Biochemist: The target is a co-chaperone DjlA N-terminal domain-containing protein from Negativicutes.

Target sequence: MYLSILTEKEKQLFLNLAYTLAYSDGEFGDEEKLLLDAYCNEMGTTFDRPETAVSLNELLESLKRDIFENNRKVVYFELLGLAVVDGKYSEEEKKVMDTIREIFGLSREFADQCYDFLTQYLQLQERLTALLLG

Starting minibinder: SRVEMLREMILDIMQYGIYYAYKRMKRKVKASKSEKVKKEARKLFREFMKKANKEVNIVRNAGDNKEKMIKALLKFLRILKSYLKKLDALKD

In silico complex, binder last:
Amino acid sequence: MYLSILTEKEKQLFLNLAYTLAYSDGEFGDEEKLLLDAYCNEMGTTFDRPETAVSLNELLESLKRDIFENNRKVVYFELLGLAVVDGKYSEEEKKVMDTIREIFGLSREFADQCYDFLTQYLQLQERLTALLLG
Amino acid sequence: SRVEMLREMILDIMQYGIYYAYKRMKRKVKASKSEKVKKEARKLFREFMKKANKEVNIVRNAGDNKEKMIKALLKFLRILKSYLKKLDALKD
Repeated sequence: MYLSILTEKEKQLFLNLAYTLAYSDGEFGDEEKLLLDAYCNEMGTTFDRPETAVSLNELLESLKRDIFENNRKVVYFELLGLAVVDGKYSEEEKKVMDTIREIFGLSREFADQCYDFLTQYLQLQERLTALLLG
Repeated sequence: SRVEMLREMILDIMQYGIYYAYKRMKRKVKASKSEKVKKEARKLFREFMKKANKEVNIVRNAGDNKEKMIKALLKFLRILKSYLKKLDALKD
């Protein structure tokens, strides 16, 4: 993942968006906390989880001005990777990702390119896993 | 450096594997009508995370030891495979 190139503010945005994506079905428990802690450890940061749900639009608008334009692409790409990782890209996840795309000012062409890349990349990872486990 | 490229590639596989494991747990929970199955799925994922995080930390702390990183990746993949098998065996 390209998360290591993000600034601290961009890392917090990614974590807030990942939290929102995980919370989208209304359930947040110990498993979601373990997942977010793993991302915090990967990025070398901490995350102060909001006590109440913040709307995706409010979150994105409040943080949008704090992200360098190219890093919006990185944040979008990494979140899309999470959404598509199991080969089942839900309608709920599609709505969240499309909202992020629109607010970040990213084209549908860029989003389609990310999707095509990620689906191929994850298939290659699966093939590598099968080869190594043999 | 080549060692850092290997570490980042291994960590990338591990992080996608972790989220995959999470989504599979959530899918089992959403599909099940049994509270017993839901609880067991969540427990399996928590046990998986404990073992997986240990291997991730080995990769982070391996320095230039490529063999140690590859061994940790292989162990992580076996842990993931075992978890998915147990998860898929849960039935309503």

Structural biologist: The structures and binding outcomes here are all computed, so they are plausible estimates rather than measurements.

Biochemist: With lysine in place of Tyr19, in the binder's first helix, how does the mutant stack up against the start?

Structural biologist: Ahead in predicted binding, so it becomes the incumbent. Tyrosine lies against the target's Leu35, Tyr39, Leu82 and Val85. Lysine keeps all but Leu35 and adds a salt bridge to the target's Glu78. Its long chain and charged tip probably suit this hydrophobic patch with an acidic rim.

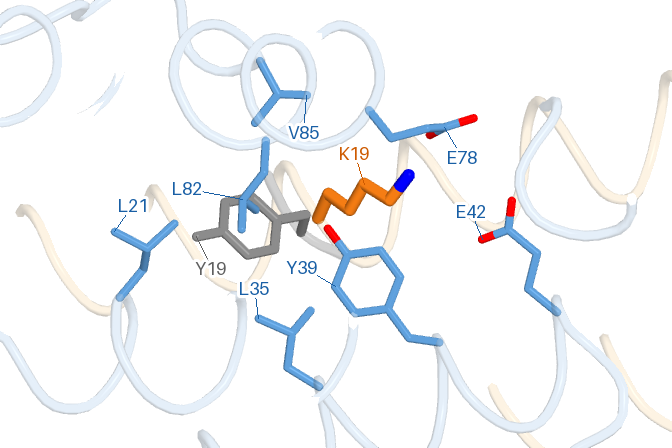
Lysine in place of binder Tyr19 near target Tyr39, Glu78, Leu82 and Val85, with the old side chain gray, the new orange and target residues blue. These views use one predicted model apiece and draw its polar contacts as dashes; the text goes by what most predictions agree on, which may be fewer bonds.

Biochemist: Are methionine in place of Gln15 and phenylalanine in place of Tyr22, on the same helix, deleterious?

Structural biologist: No, they are predicted to be advantageous, and both carry forward. Position 15 shifts from the target's Glu42 to Ala38 and Tyr39. Phenylalanine gives up a hydrogen bond to the target's Glu32, but keeps touching Glu32 and Leu35 and adds Ala22 and Glu31. Better nonpolar packing may explain the gain, though neither mutation can be credited alone.

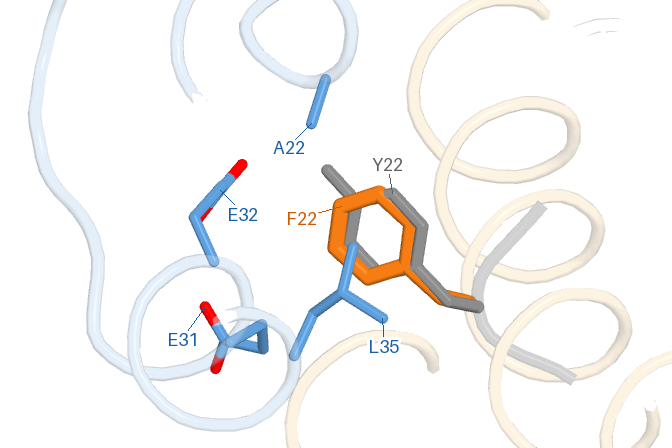
Phenylalanine in place of binder Tyr22, with target Ala22, Glu31, Glu32 and Leu35.

Biochemist: Do methionine in place of Phe22 and arginine in place of its neighbour Lys23 tend to improve binding or spoil it?

Structural biologist: They spoil predicted binding badly. Methionine trades the target's Ala22 and Glu31 for Tyr23. Arginine keeps lysine's salt bridges to the target's Asp86 and Glu93 and even adds backbone hydrogen bonds. Losing the ring may matter, but the contacts hardly explain so large a drop.

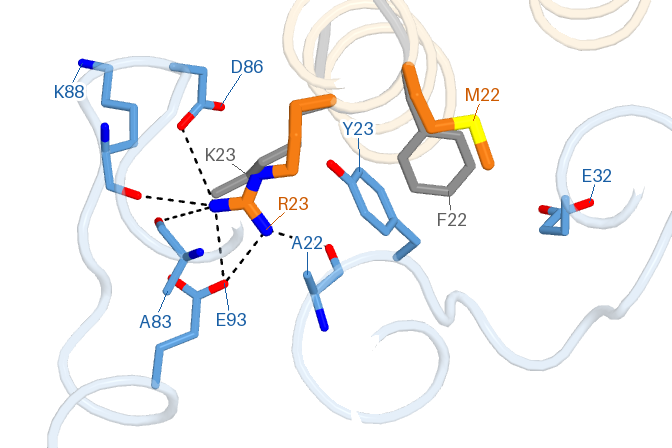
Methionine in place of binder Phe22 and arginine in place of Lys23, with target Ala22, Tyr23, Asp86 and Glu93.

Biochemist: Where do threonine in place of Tyr16, also in the first helix, and tyrosine in place of Lys23 leave us?

Structural biologist: Behind the incumbent in the prediction. Tyr16 spans the target's Val85, Tyr121, Leu122 and Gln125, whereas little threonine reaches only Gln125, with a hydrogen bond. Tyrosine at 23 packs against the target but forfeits both salt bridges and the hydrogen bond to its Ala83 backbone. Either loss could be responsible.

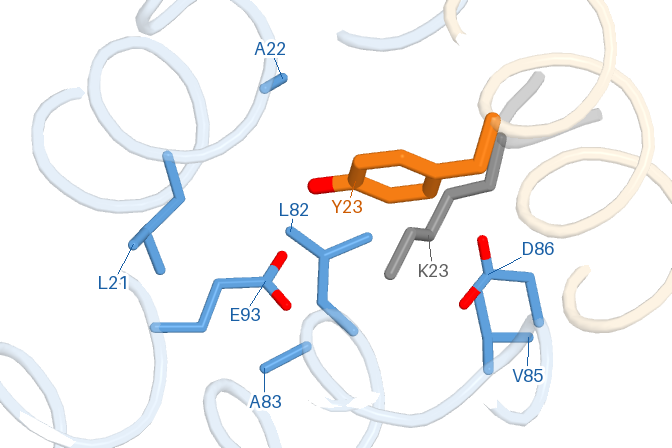
Tyrosine in place of binder Lys23, with target Ala83, Val85, Asp86 and Glu93.

Biochemist: How do serine in place of Arg27, in the first helix, and methionine in place of Arg60, in the second, compare?

Structural biologist: Roughly level in modelled binding, so the incumbent stays. Serine swaps a salt bridge with the target's Asp86 for a hydrogen bond, and methionine touches the target's Asn41 as arginine does. Neither charge seems essential.

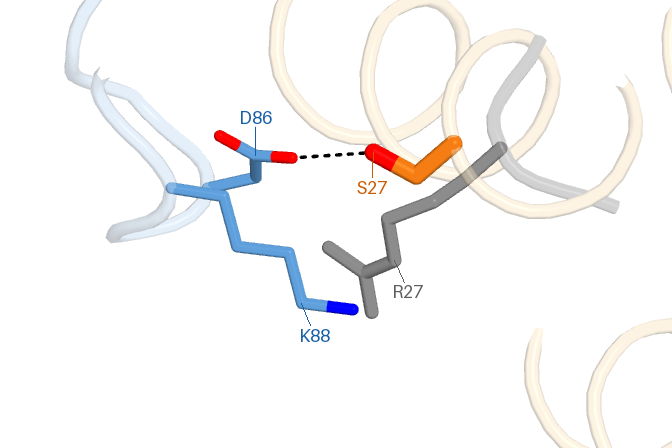
Serine in place of binder Arg27, with target Asp86 and Lys88.

Biochemist: Is isoleucine in place of Met15, with tyrosine in place of Phe22, deleterious?

Structural biologist: Yes, severely so in the prediction. Isoleucine, shorter and branched, loses the target's Ala38 and Tyr39 and only grazes Met1 and Glu42. Tyrosine regains its hydrogen bond to the target's Glu32 but loses Ala22. The earlier paired gain may depend on the packing undone here.

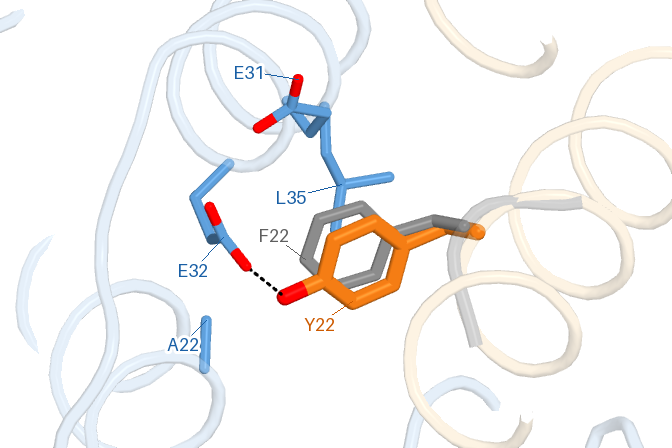
Tyrosine in place of binder Phe22, with target Ala22, Glu31, Glu32 and Leu35.

Biochemist: Do tyrosine in place of Met15 and asparagine in place of Phe22 help or harm?

Structural biologist: They do great harm to expected binding. Tyrosine sits against the target's Asn41 and Glu42 instead of Ala38 and Tyr39. Small, polar asparagine retains only the target's Leu35 from phenylalanine's contacts. Both positions appear to surrender useful packing.

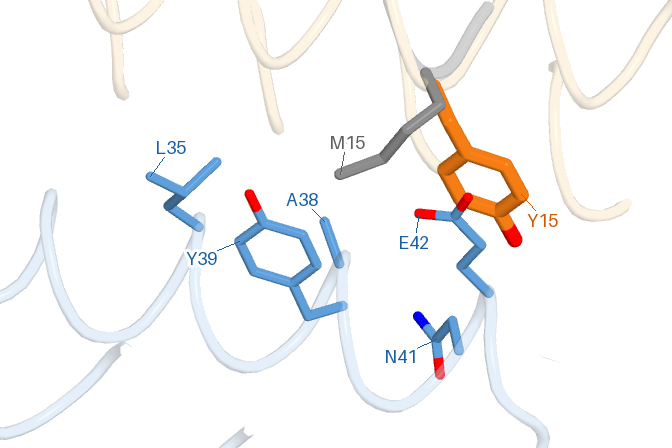
Tyrosine in place of binder Met15, with target Ala38, Tyr39, Asn41 and Glu42.

Biochemist: Where does the mutant with aspartate in place of Lys19 stand?

Structural biologist: Far behind in predicted binding. Aspartate still touches the target's Leu82 and Val85 and gains a hydrogen bond to Tyr39. However, it brings negative charge near the target's Glu78 and has little hydrocarbon to offer the patch, which probably outweighs that bond.

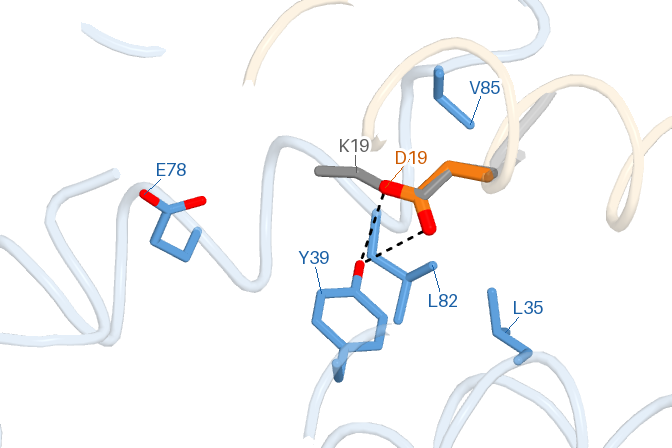
Aspartate in place of binder Lys19, with target Tyr39, Glu78, Leu82 and Val85.

Biochemist: How do lysine in place of Met15 and leucine in place of Lys19 stack up?

Structural biologist: About level by prediction, so neither is kept. Leucine covers the target's Tyr39, Leu82 and Val85, while the new lysine leaves Ala38 and Tyr39 to form salt bridges with Glu42 and Glu78. The positions seem to exchange jobs, preserving one nonpolar side chain and one positive charge.

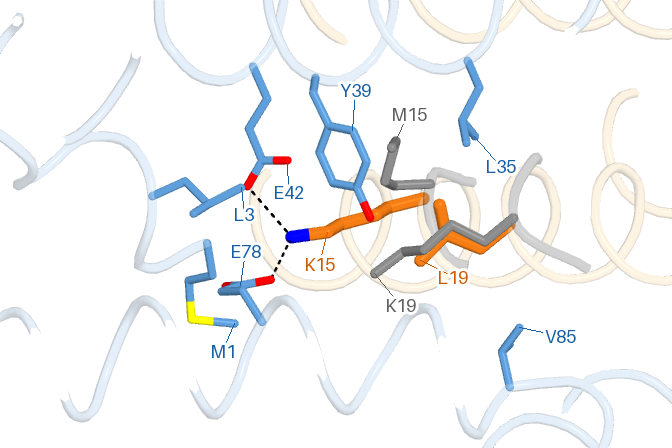
Lysine in place of binder Met15 and leucine in place of Lys19, with target Tyr39, Glu42, Glu78 and Val85.

Biochemist: Are leucine in place of Phe22 and arginine in place of Lys23 detrimental?

Structural biologist: Yes, predicted binding falls sharply. Leucine holds the target's Glu31 and Leu35 but loses Ala22 and Glu32. Arginine reproduces lysine's contacts, which points toward the missing ring, although a cost from arginine's bulkier tip cannot be excluded.

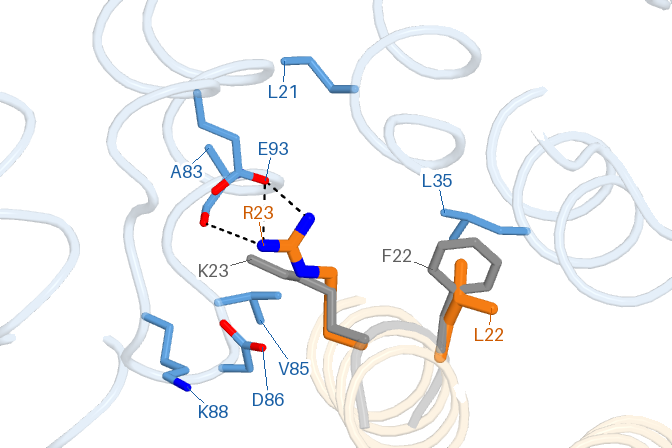
Leucine in place of binder Phe22 and arginine in place of Lys23, with target Leu35, Ala83, Asp86 and Glu93.

Biochemist: Do threonine in place of Ile13, in the first helix, and glutamate in place of Lys23 improve things or spoil them?

Structural biologist: They spoil modelled binding considerably. Threonine makes a hydrogen bond to the target's Gln125, which isoleucine only brushes. Glutamate, though, loses the salt bridges and Ala83 backbone bond, and sets its negative charge beside the target's Asp86. That repulsion is the likelier cause.

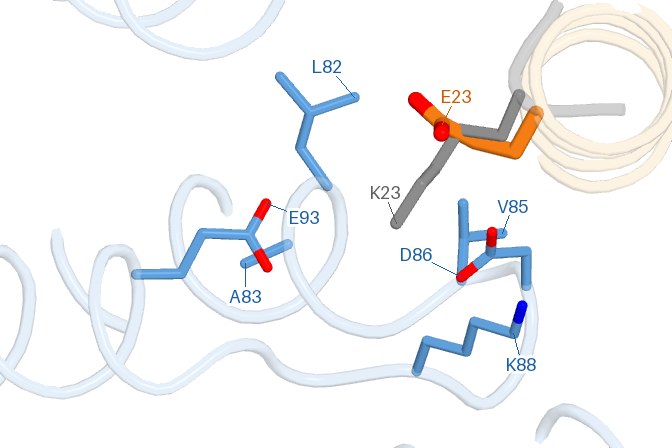
Glutamate in place of binder Lys23, with target Ala83, Asp86 and Glu93.

Biochemist: Where do methionine in place of Arg46, in the second helix, and glutamine in place of Arg78, in the third, put the design?

Structural biologist: Far behind, the prediction says. Methionine keeps arginine's packing on the target's Glu31 and Leu34 and adds Asp30, but cannot form the salt bridge to Glu31. Position 78 scarcely reaches the target's Leu133 either way. The lost bridge, or less positive charge overall, may be to blame.

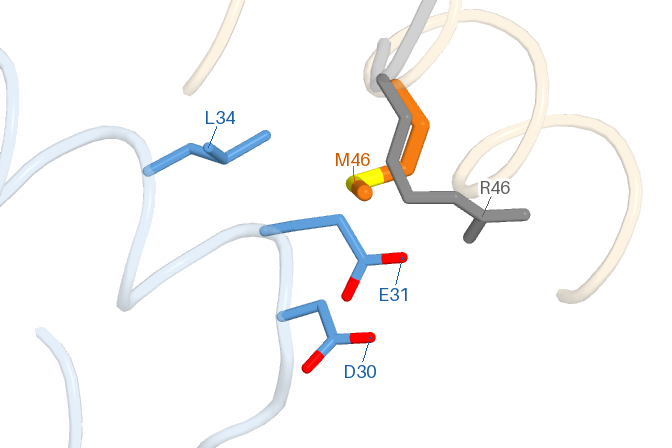
Methionine in place of binder Arg46, with target Asp30, Glu31 and Leu34.

Biochemist: How do serine in place of Asp12, in the first helix, and tyrosine in place of Lys81, in the third, measure up?

Structural biologist: Roughly even in expected binding, leaving the incumbent unchanged. Serine keeps aspartate's hydrogen bond to the target's Tyr121 but drops the one to Gln125. Tyrosine makes no lasting contact, whereas lysine touches the target's Leu133. Those lost contacts look dispensable.

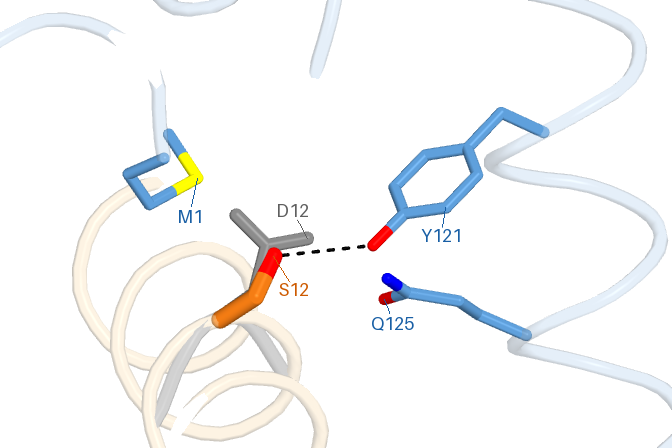
Serine in place of binder Asp12, with target Met1, Tyr121 and Gln125.

Biochemist: Is leucine in place of Phe22 deleterious alongside lysine in place of Arg42, in the second helix?

Structural biologist: Yes, the predicted loss is large. Leucine again misses the target's Ala22 and Glu32. Lysine stays positive, yet loses arginine's salt bridges to the target's Glu31 and Glu32, bonding instead to the Glu27 backbone. Both mutations may loosen the hold on this acidic stretch.

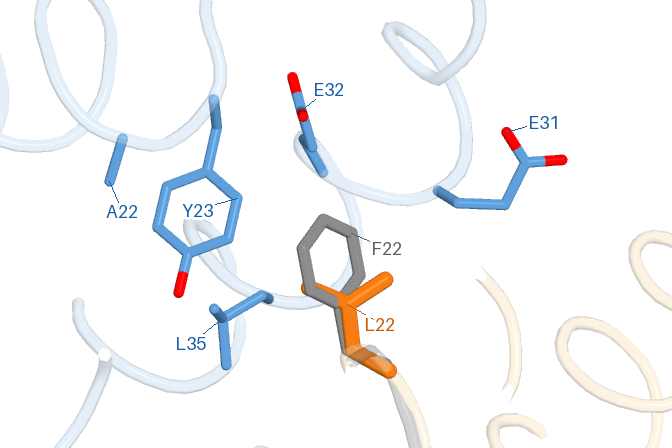
Leucine in place of binder Phe22, with target Ala22, Glu31, Glu32 and Leu35.

Biochemist: Do isoleucine in place of Lys23 and asparagine in place of Arg42 strengthen or weaken binding?

Structural biologist: They weaken it greatly in the model. Isoleucine still rests on the target's Val85 and Asp86, and asparagine on Glu31, but the salt bridges from both positions vanish. Contact without charge seems a poor substitute here.

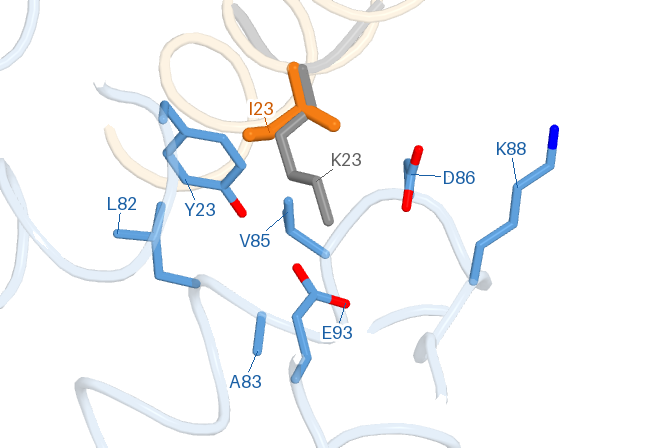
Isoleucine in place of binder Lys23, with target Val85, Asp86 and Glu93.

Biochemist: Where does isoleucine in place of Lys23 stand when paired with glutamine in place of Met25, in the first helix?

Structural biologist: Far behind in computed binding. Glutamine touches the target's Glu31 just as methionine does. Isoleucine picks up the target's Leu82 but lacks lysine's salt bridges and backbone bond, so suspicion falls mainly on position 23.

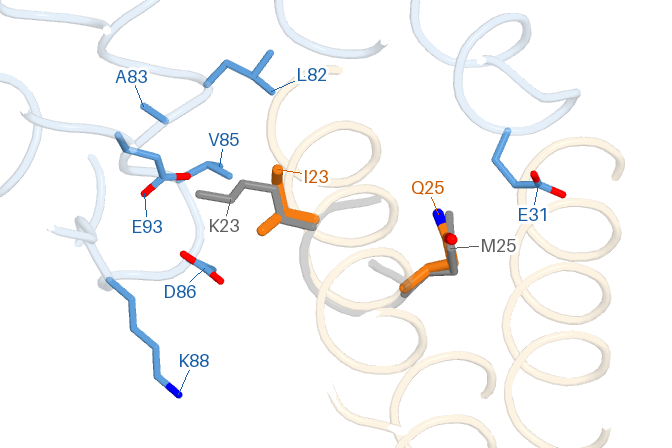
Isoleucine in place of binder Lys23 and glutamine in place of Met25, with target Glu31, Leu82, Asp86 and Glu93.

Biochemist: How do histidine in place of Met15 and phenylalanine in place of Lys19 compare with the incumbent?

Structural biologist: They trail it by a wide predicted margin. Histidine loses the target's Ala38 and hydrogen-bonds to Glu42, while phenylalanine adds packing on the target's Tyr23 and Leu35. Unlike the earlier lysine and leucine pair, this one offers no firm positive charge near the target's Glu78, which may explain the difference.

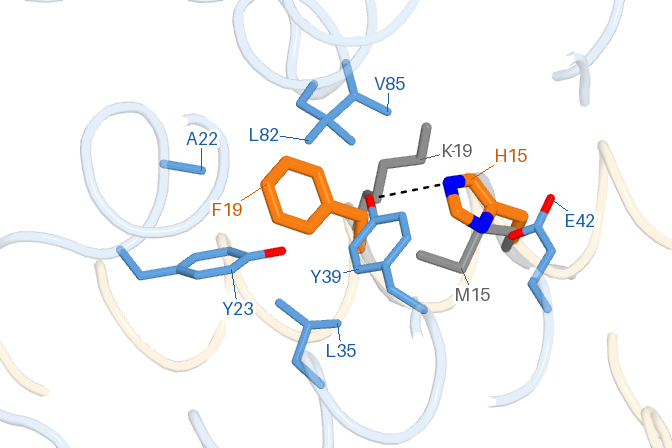
Histidine in place of binder Met15 and phenylalanine in place of Lys19, with target Tyr23, Leu35, Tyr39 and Glu42.

Biochemist: Is alanine in place of Lys39, in the second helix, deleterious?

Structural biologist: No, it is predicted to be neutral, and is not kept. Neither side chain makes a persistent contact with the target, so there is probably little to lose.

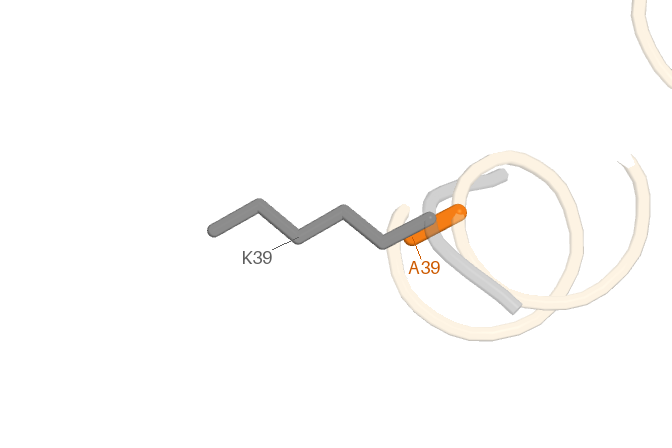
Alanine in place of binder Lys39, with no target residue near enough to draw.

Biochemist: Do isoleucine in place of Leu74 and arginine in place of Lys81, both in the third helix, improve or spoil binding?

Structural biologist: They improve predicted binding, and both are kept. Isoleucine leaves the target's Leu132 and only skims Leu133, which arginine touches as lysine does. Those contacts do not explain the gain. Elsewhere, binder Tyr16 reaches the target's Leu118 and binder Lys30 pairs with the target's Glu92, though that bridge also appears in mutants that bring no benefit.

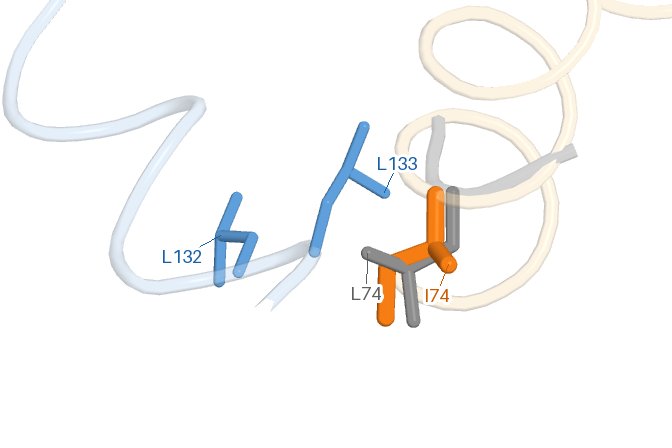
Isoleucine in place of binder Leu74, with target Leu132 and Leu133.

Biochemist: Which design is best overall?

Structural biologist: That last mutant, which carries Met15, Lys19, Phe22, Ile74 and Arg81. Its predicted binding is far better than the start's, and its interface is modelled with confidence.

Final sequence: SRVEMLREMILDIMMYGIKYAFKRMKRKVKASKSEKVKKEARKLFREFMKKANKEVNIVRNAGDNKEKMIKALIKFLRILRSYLKKLDALKD

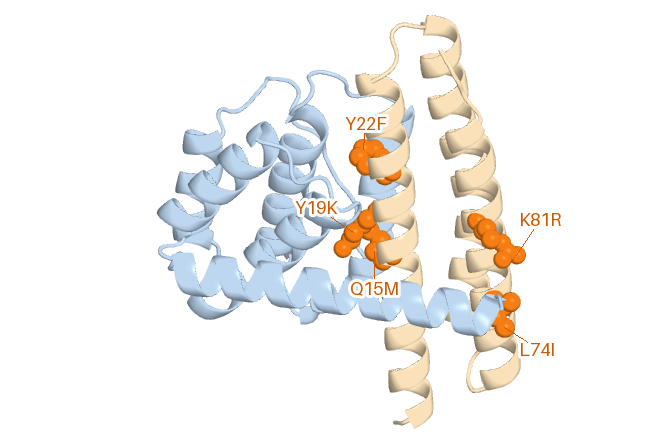
The final complex, with the target pale blue, the binder pale orange and side chains that differ from the start as orange spheres.

Biochemist: What does this target want from a binder?

Structural biologist: The predictions favor a first helix that combines nonpolar packing with well-placed positive charge. That means methionine at 15 against the target's Ala38 and Tyr39, a large ring at 16 against its Tyr121 and Leu122, and phenylalanine at 22 against its Glu32 and Leu35. Lysine at 19 serves the target's Glu78, although lysine at 15 with leucine at 19 does about as well. Lysine at 23 engages the target's Asp86, Glu93 and Ala83 backbone, and second-helix arginines at 42 and 46 hold the acidic stretch around its Glu31. Isoleucine at 74 with arginine at 81 is favored for unclear reasons, while binder positions 12, 27, 39 and 60 appear tolerant.

The predictions argue against acidic residues at 19 or 23, losing the ring at 22, and replacing Lys23, Arg42 or Arg46, even in the mutants that keep the charge. Most of that evidence comes from paired mutations, so the role of any single position remains an inference.